The target was a bacterial HTH cro/C1-type domain-containing protein.

Target sequence: MEQTFGKLIRQARKEKFYSQRQLAALLEVDFTYLSKLENDRADYSPKEDVIRGLARNLGLDEEELIFLAGRIPQHYEKFLKENNKSMTALFRRMQENPNFAQQIFEAAREVE

Starting nanobody, numbered sequentially along the chain: EVQLVESGGGLVQAGGSLRLSCVASGIDIDEETMAWYRQPPGNERDWVATIRDDRTSLADSVKGRFTVSRDNAKNTLYLQMNSLEPEDTATYYCWDPNSLIWGQGTLVTVSS

Predicted complex (target, then binder):
């Protein structure tokens, strides 16, 4: 039931009627590594540029896919380091209080 | 050998329409998956549309404005582009996933 990086990529690939080999060729990555990614069995998380390539070739949002892969887009690194204590408190509170987390998510969507 | 030749690009004002064609030789596009991609100036190539049989898939950014189709008798893939926006400016490529062959591209420029 829970969406994973591998399941999303596999679903998006199948929606475009691509084989794993065809997608690997588009990305210029090893076919075996792509297969492991789709099955959530990869030995290491892909680099950001590989994730962005997946998103562009599959019509997915680049940053959402980076987060789903368990990474943070590189351009946020400075902000996170400069605000490490506040971010720690925020994540802890969001995990401890689902209603608070939902309020934060709602506020973020309303900016757009 | 497999060849894909795109045509129909050009300069068009915002709000206008163009129809791109991709004539295939060396393959029969009947029942084959075919795709359109585009590369905006200075950017990476993005997925636009995929078609297999009667099933189509379109990028969210072009849904409601673009339609992909084909004429099997002419062995030609089409991309009908309506309500064009400056953001649609790109070189458009057709792609055959089975042979991994790209066309040479056709430039679409949408002016304000």
């Amino acid at each position: 039931m829970e969406q994973t990086f591998g399941k999303l990529i596999r679903q998006a690939r199948k929606e475009k009627f691509y084989s794993q080999r065809q997608l690997a060729a588009l990305l210029e990555v090893d076919f075996t590594y792509l297969s492991k990614l789709e099955n959530d069995r990869a030995d290491y998380s892909p680099k950001e540029d590989v994730i962005r390539g997946l998103a562009r070739n599959l019509g997915l949002d680049e940053e959402e896919l980076i987060f789903l892969a368990g990474r943070i887009p590189q351009h946020y690194e400075k902000f996170l380091k400069e605000n490490n204590k506040s971010m720690t408190a925020l994540f802890r509170r969001m995990q401890e209080n689902p209603n608070f987390a939902q309020q934060i998510f709602e506020a973020a969507r309303e900016v757009e | 050998e497999v060849q894909l030749v795109e045509s129909g690009g050009g300069l068009v004002q915002a709000g206008g329409s163009l129809r791109l064609s991709c004539v295939a030789s060396g393959i029969d596009i009947d029942e084959e998956t075919m795709a359109w991609y585009r590369q905006p100036p200075g950017n990476e190539r993005d997925w636009v549309a995929t078609i297999r049989d009667d099933r189509t898939s379109l990028a969210d950014s072009v849904k409601g404005r673009f339609t992909v189709s084909r004429d099997n008798a002419k062995n030609t893939l089409y991309l009908q582009m309506n309500s064009l926006e400056p953001e649609d400016t790109a070189t458009y490529y057709c792609w055959d996933p089975n042979s991994l062959i790209w066309g040479q591209g056709t430039l679409v420029t949408v002016s304000s």

All structures and effects on binding described here were computed, and none was measured experimentally.

## Mutant S57F

The S57F mutant was expected to bind more weakly than the starting nanobody, which served as the baseline. In CDR2, S57 lay at the edge of target E15, whereas the phenylalanine rested against target F17. Pairing aromatic rings is often favorable, so the contacts did not explain the loss.

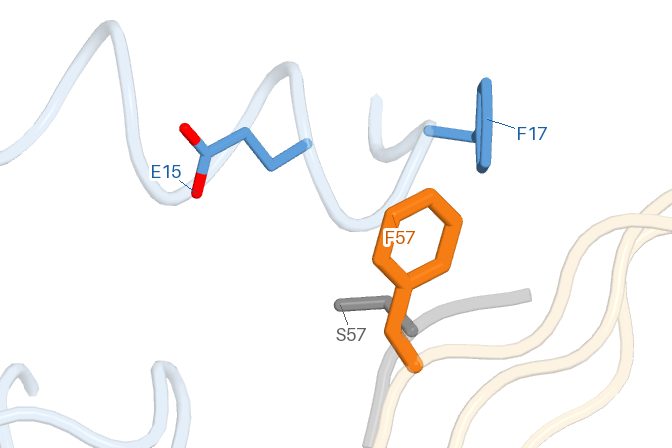
S57F, with the old side chain in gray, the new one in orange and target E15 and F17 in blue. Each close-up shows one of several predicted models, with close polar atoms joined by dashes; the text follows the consensus of the predictions, so the two can differ.

## Mutant L100K

Introduced into CDR3, L100K severely compromised predicted affinity. The leucine had lain against target Q22 and A25, and the mutant could not be placed reliably on the target. A charged side chain was probably a poor partner for the small, nonpolar A25.

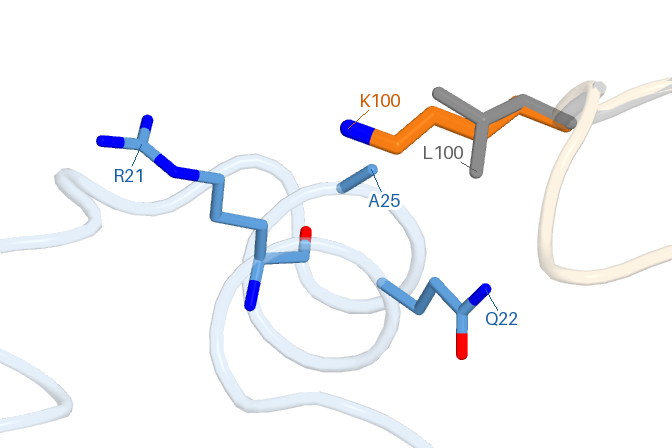
L100K overlaid on the baseline pose, with target R21, Q22 and A25.

## Mutant N98L/L100Y

Modeling suggested that the binder lost affinity upon N98L/L100Y. In CDR3, tyrosine preserved the packing of L100 against target Q22 and A25, but L98 could not reproduce the hydrogen bond from N98 to Q22. Either mutation could have been responsible.

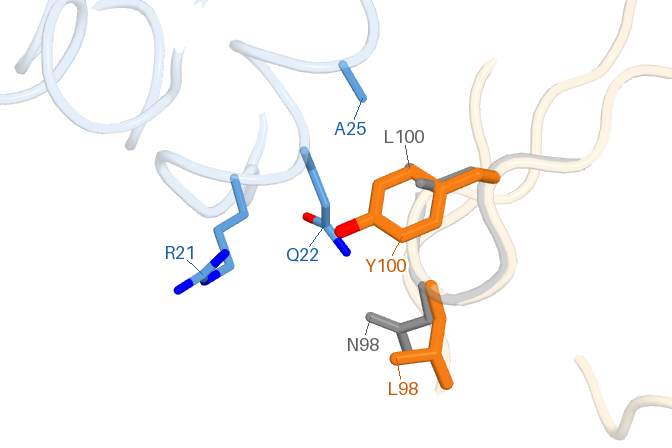
N98L/L100Y beside target R21, Q22 and A25.

## Mutant A35Q

A35Q was a major setback for predicted binding. This CDR1 alanine had only grazed target Y18, and glutamine left no dependable model of the complex. The space beside Y18 may have been too small for a longer side chain.

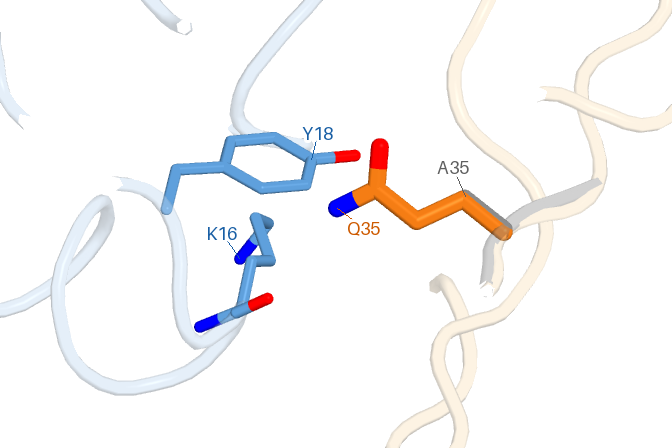
A35Q overlaid on the baseline pose, with target K16 and Y18.

## Mutant L100I

For L100I, binding was expected to be weaker than the baseline's. Isoleucine retained contact with target A25 but not Q22, and the backbone of binder P97 also lost its hydrogen bond to Q22. Because isoleucine is similarly hydrophobic but branches nearer the backbone, shape appeared to matter here.

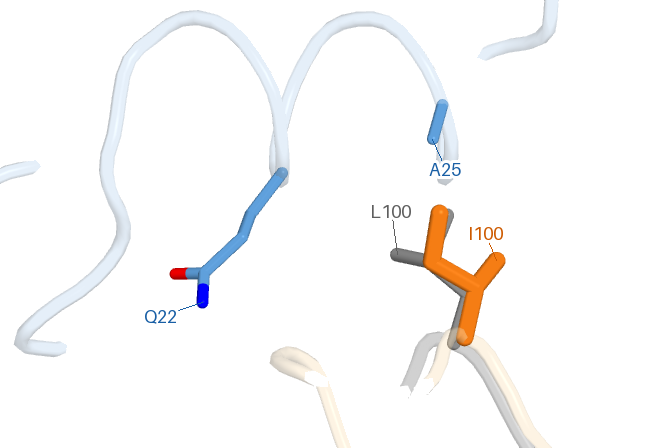
L100I with target Q22 and A25.

## Mutant N98I/L100M

The CDR3 pair N98I/L100M gave a greatly reduced computed affinity. It replaced both the amide bonded to target Q22 and the leucine covering Q22 and A25. No convincing bound arrangement emerged, and the two contributions could not be separated.

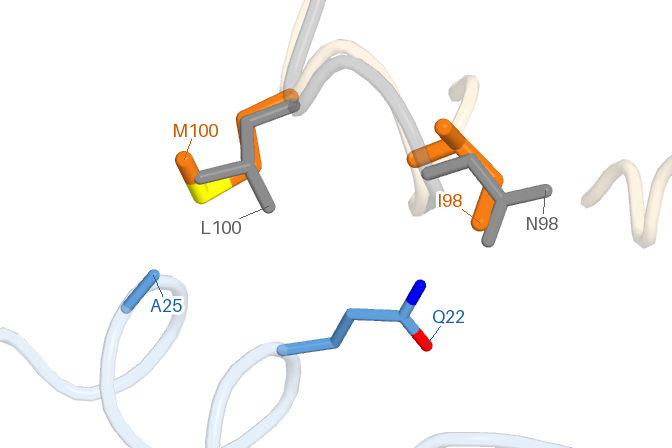
N98I/L100M near target Q22 and A25.

## Mutant A35K

Modeling indicated a large loss of affinity upon A35K. With lysine replacing the alanine near target Y18, the binder's placement became uncertain. Neutral glutamine had behaved similarly, which pointed to size more than charge as the difficulty.

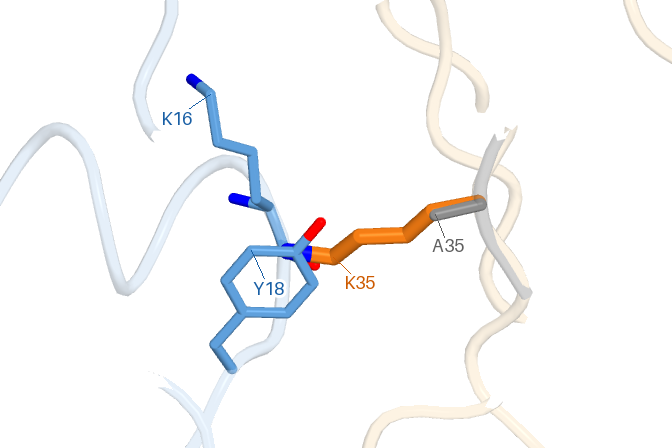
A35K superimposed on the baseline pose, with target K16 and Y18.

## Mutant A35L/R52M

A35L/R52M was strongly unfavorable for predicted binding. Binder A35 had bordered target Y18, and R52 in CDR2 had leaned on target F17; the new contacts could not be established. Crowding at position 35 would fit the earlier mutants, although R52M may also have contributed.

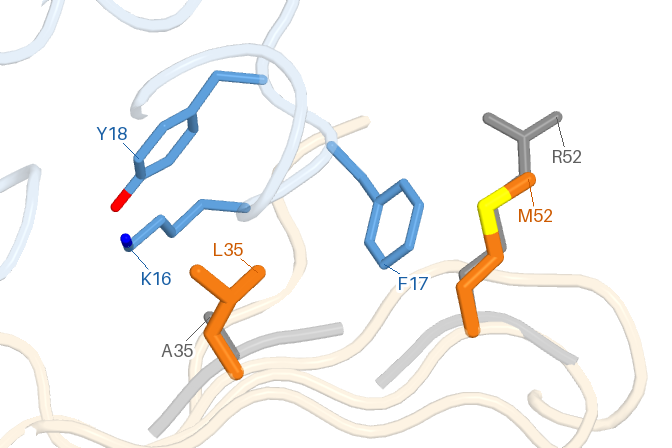
A35L/R52M with target K16, F17 and Y18.

## Mutant T50W/L100H

The T50W/L100H mutant was expected to bind far more weakly than the baseline. T50 in CDR2 had contacted target K16, while L100 had met target Q22 and A25. The mutant yielded no trustworthy complex, possibly because of tryptophan's bulk, histidine's polarity or both.

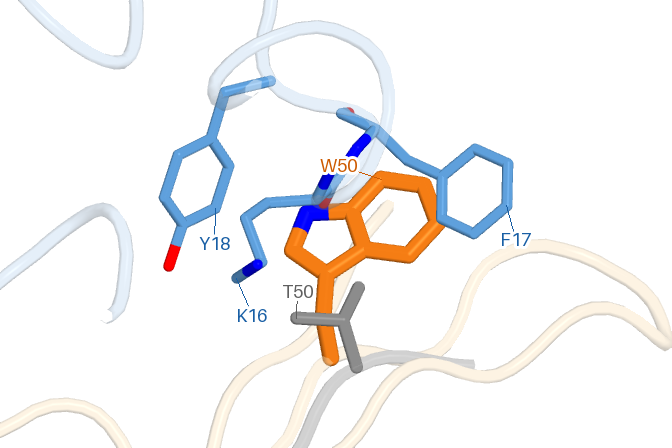
The T50W mutation of this pair, with target K16, F17 and Y18.

## Mutant T50K

Introduced alone, T50K sharply lowered predicted affinity. A compact threonine next to target K16 became a long, positively charged residue, and the binding mode was unresolved. Crowding and repulsion between the lysines were both plausible causes.

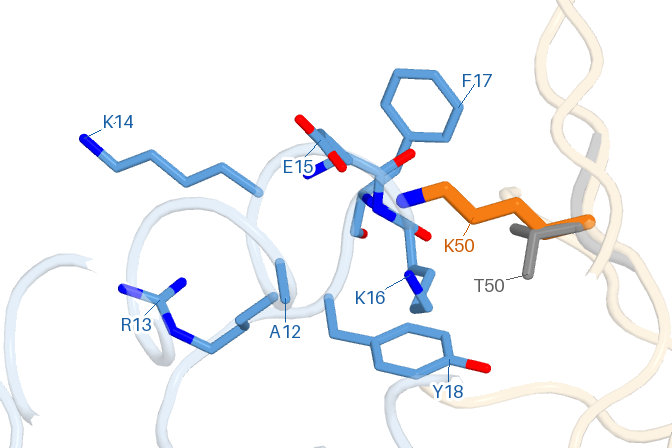
T50K overlaid on the baseline pose, with target residues A12 through Y18.

## Mutant I29P/R52K

Modeling suggested that the binder gained affinity upon I29P/R52K, and this mutant became the baseline. K52 lay against target F17 as the arginine had, while position 29 in CDR1 made no persistent target contact before or after. Elsewhere, binder T33 lost its packing against F17, and binder N98 its hydrogen bond to target Q22. The contacts thus offered no clear explanation. Proline may have stiffened CDR1, but neither mutation was examined alone.

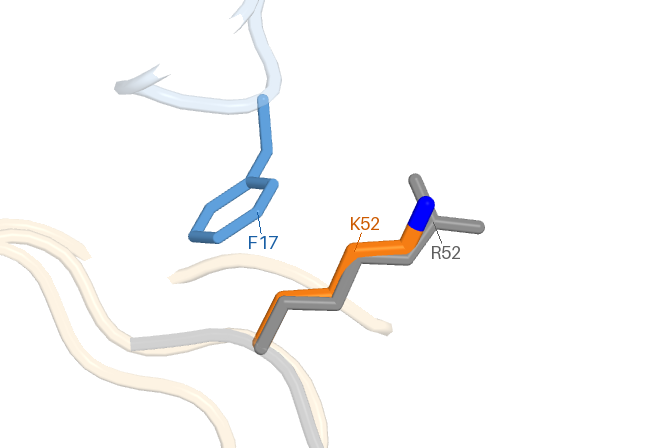
The R52K mutation of this pair, with target F17.

## Mutant T50L/N98D

T50L/N98D was highly detrimental to predicted binding. In the new baseline, T50 met target K16 and F17, while N98 only brushed target Q22. The mutant could not be positioned with certainty, leaving open whether the larger leucine or the added negative charge was responsible.

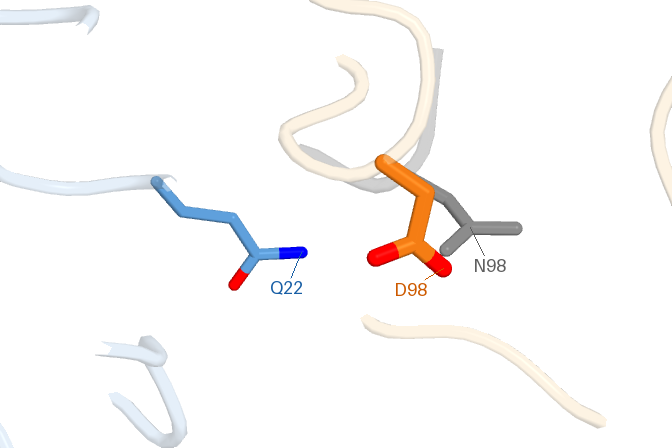
The N98D mutation overlaid on the baseline pose, with target Q22.

## Mutant T33E/W95I

For T33E/W95I, expected binding fell far below the baseline's. W95 in CDR3 had spanned target Y18 and L26, whereas T33 in CDR1 had only skimmed target K16 and F17. No reliable complex was obtained. Isoleucine probably could not replace the broad indole surface, though the charge at position 33 might also have been costly.

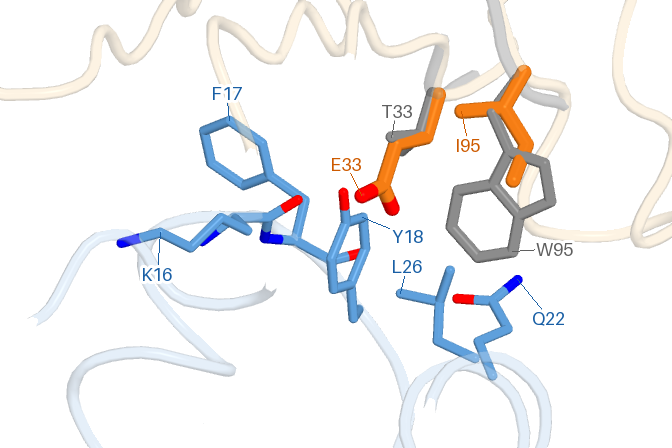
T33E/W95I superimposed on the baseline pose, with target K16, F17, Y18, Q22 and L26.

## Mutant T50L

On its own, T50L compromised predicted affinity. Leucine kept the threonine's contacts with target K16 and F17 and also reached Y18, while binder N98 regained its hydrogen bond to target Q22 and L100 its packing there. These additions did not account for the decline. As with lysine, the site seemed to prefer the smaller, hydroxyl-bearing threonine.

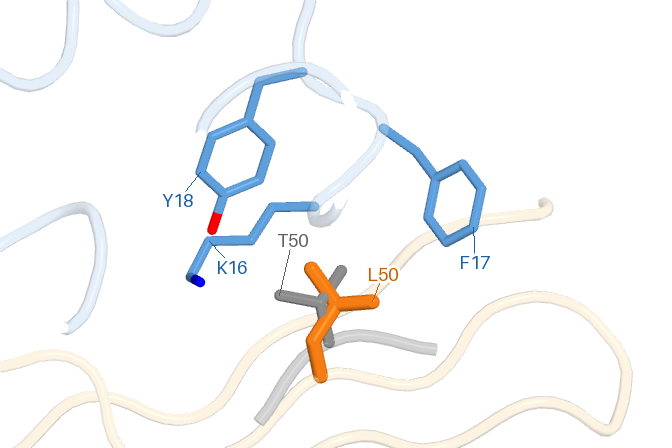
T50L with target K16, F17 and Y18.

## Mutant T50L/N98Y

Upon T50L/N98Y, the modeled binder lost much of its affinity. Tyrosine replaced an asparagine in marginal contact with target Q22, and no well-defined complex resulted. Since T50L alone had been less damaging, N98Y appeared to add a penalty in this background, as did N98D.

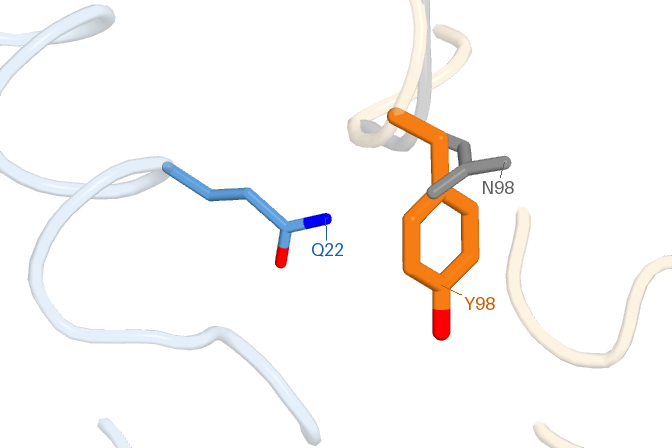
The N98Y mutation overlaid on the baseline pose, with target Q22.

## Mutant P97G

P97G was beneficial for predicted binding and joined I29P/R52K in the baseline. Glycine gave up the packing of this CDR3 proline against target Y18 and Q22 but kept the backbone hydrogen bond to Q22. Binder T33 now settled against target F17 and Y18 and hydrogen-bonded to the F17 backbone. In exchange, binder Y37 lost its bond to the backbone of target N57, and T50 its contact with F17. Removing the ring may have let CDR1 sit closer to the target's aromatic loop.

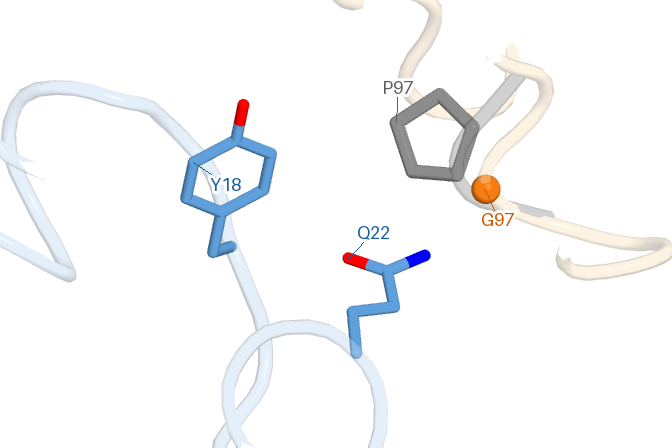
P97G with target Y18 and Q22.

## Mutant G97L

The G97L mutant was expected to bind much more weakly than this baseline. Glycine had engaged target Q22 through its backbone, and with leucine the bound orientation was uncertain. Together with the preference for glycine over proline, this suggested little room for a side chain.

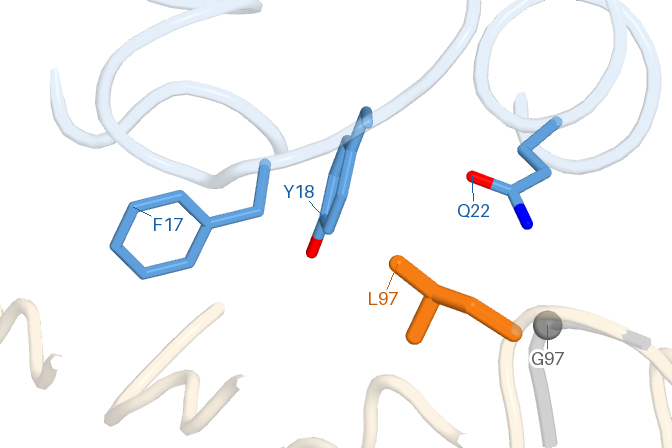
G97L near target F17, Y18 and Q22.

## Mutant T50W

Introduced singly, T50W greatly diminished computed affinity. T50 had by now nestled against target K16 and Y18 and hydrogen-bonded to the K16 backbone. Tryptophan gave no credible complex, probably because its rings could not fit where the threonine had sat.

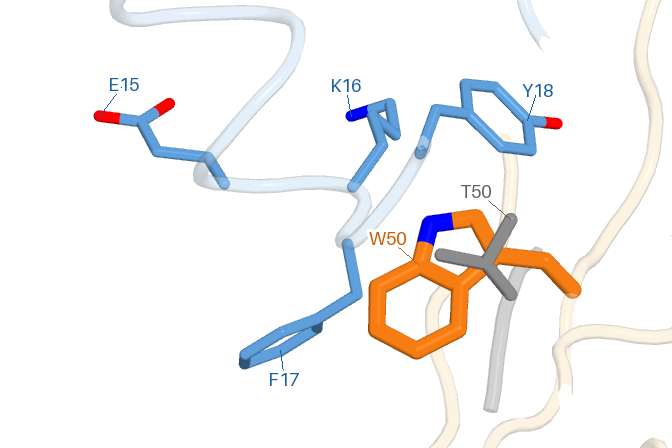
T50W with target E15, K16, F17 and Y18.

## Mutant T33I

Modeling suggested that the binder lost affinity upon T33I. Isoleucine maintained packing against target F17 and Y18 but lacked the hydroxyl that had bonded to the F17 backbone. Binder T50 also shifted its contact from Y18 to F17 and lost its bond to the backbone of target K16. Nonpolar contact apparently could not compensate for these hydrogen bonds.

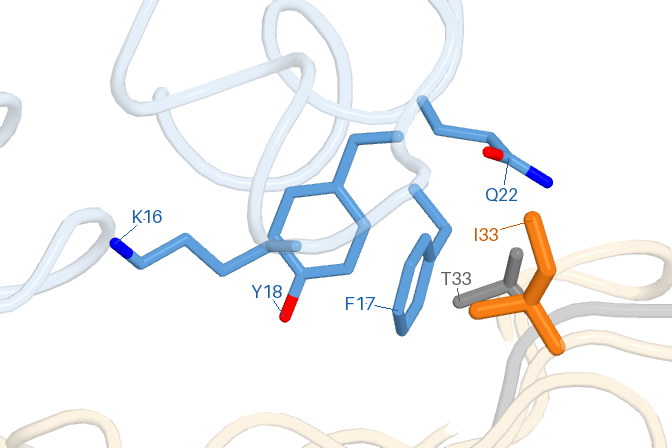
T33I with target K16, F17, Y18 and Q22.

## The resulting design and its interface

The best design carried I29P/R52K/P97G. It was predicted to bind far better than the starting nanobody, and its interface was modeled with confidence.

Final sequence: EVQLVESGGGLVQAGGSLRLSCVASGIDPDEETMAWYRQPPGNERDWVATIKDDRTSLADSVKGRFTVSRDNAKNTLYLQMNSLEPEDTATYYCWDGNSLIWGQGTLVTVSS

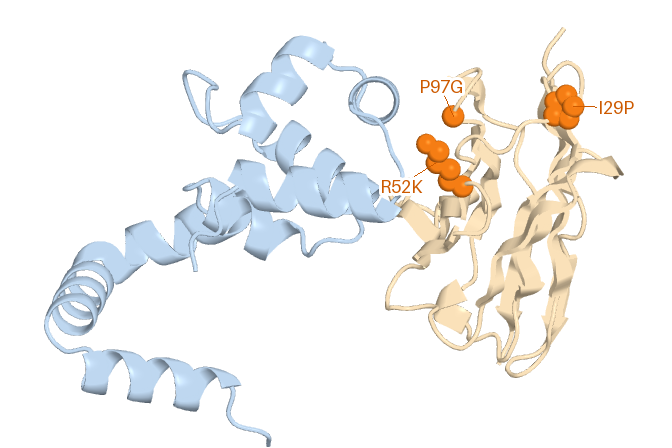
The final complex, with the target in pale blue, the binder in pale orange and the I29P/R52K/P97G changes as orange spheres.

The predictions favored a binder that surrounded the target's F17 and Y18 loop with small polar side chains able to reach the backbone. Binder T33, T50 and S57 hydrogen-bonded to the main chain of target F17, K16 and E15, respectively, while binder K52 and R55 lay against F17. On the adjoining helix, hydrophobic side chains of suitable shape were preferred: W95 bridged target Y18, Q22 and L26, L100 covered Q22 and A25, and W102 met L26. Glycine was the best residue tried at position 97, where the backbone supplied the bond to Q22.

The framework also contributed, although it was never mutated. Binder Y37 hydrogen-bonded to target Y18 and N57, W47 contacted target K16, N57 and G59 and paired its backbone with that of R56, and binder E44 and D46 rested against R56.

Overall, the predictions argued against enlarging binder positions 35, 50, 57 and 97, replacing L100, or trading the T33 hydroxyl for hydrocarbon. They also favored keeping W95 and N98, though that evidence came only from double mutants. Close fit and backbone hydrogen bonds appeared to suit this target better than added bulk.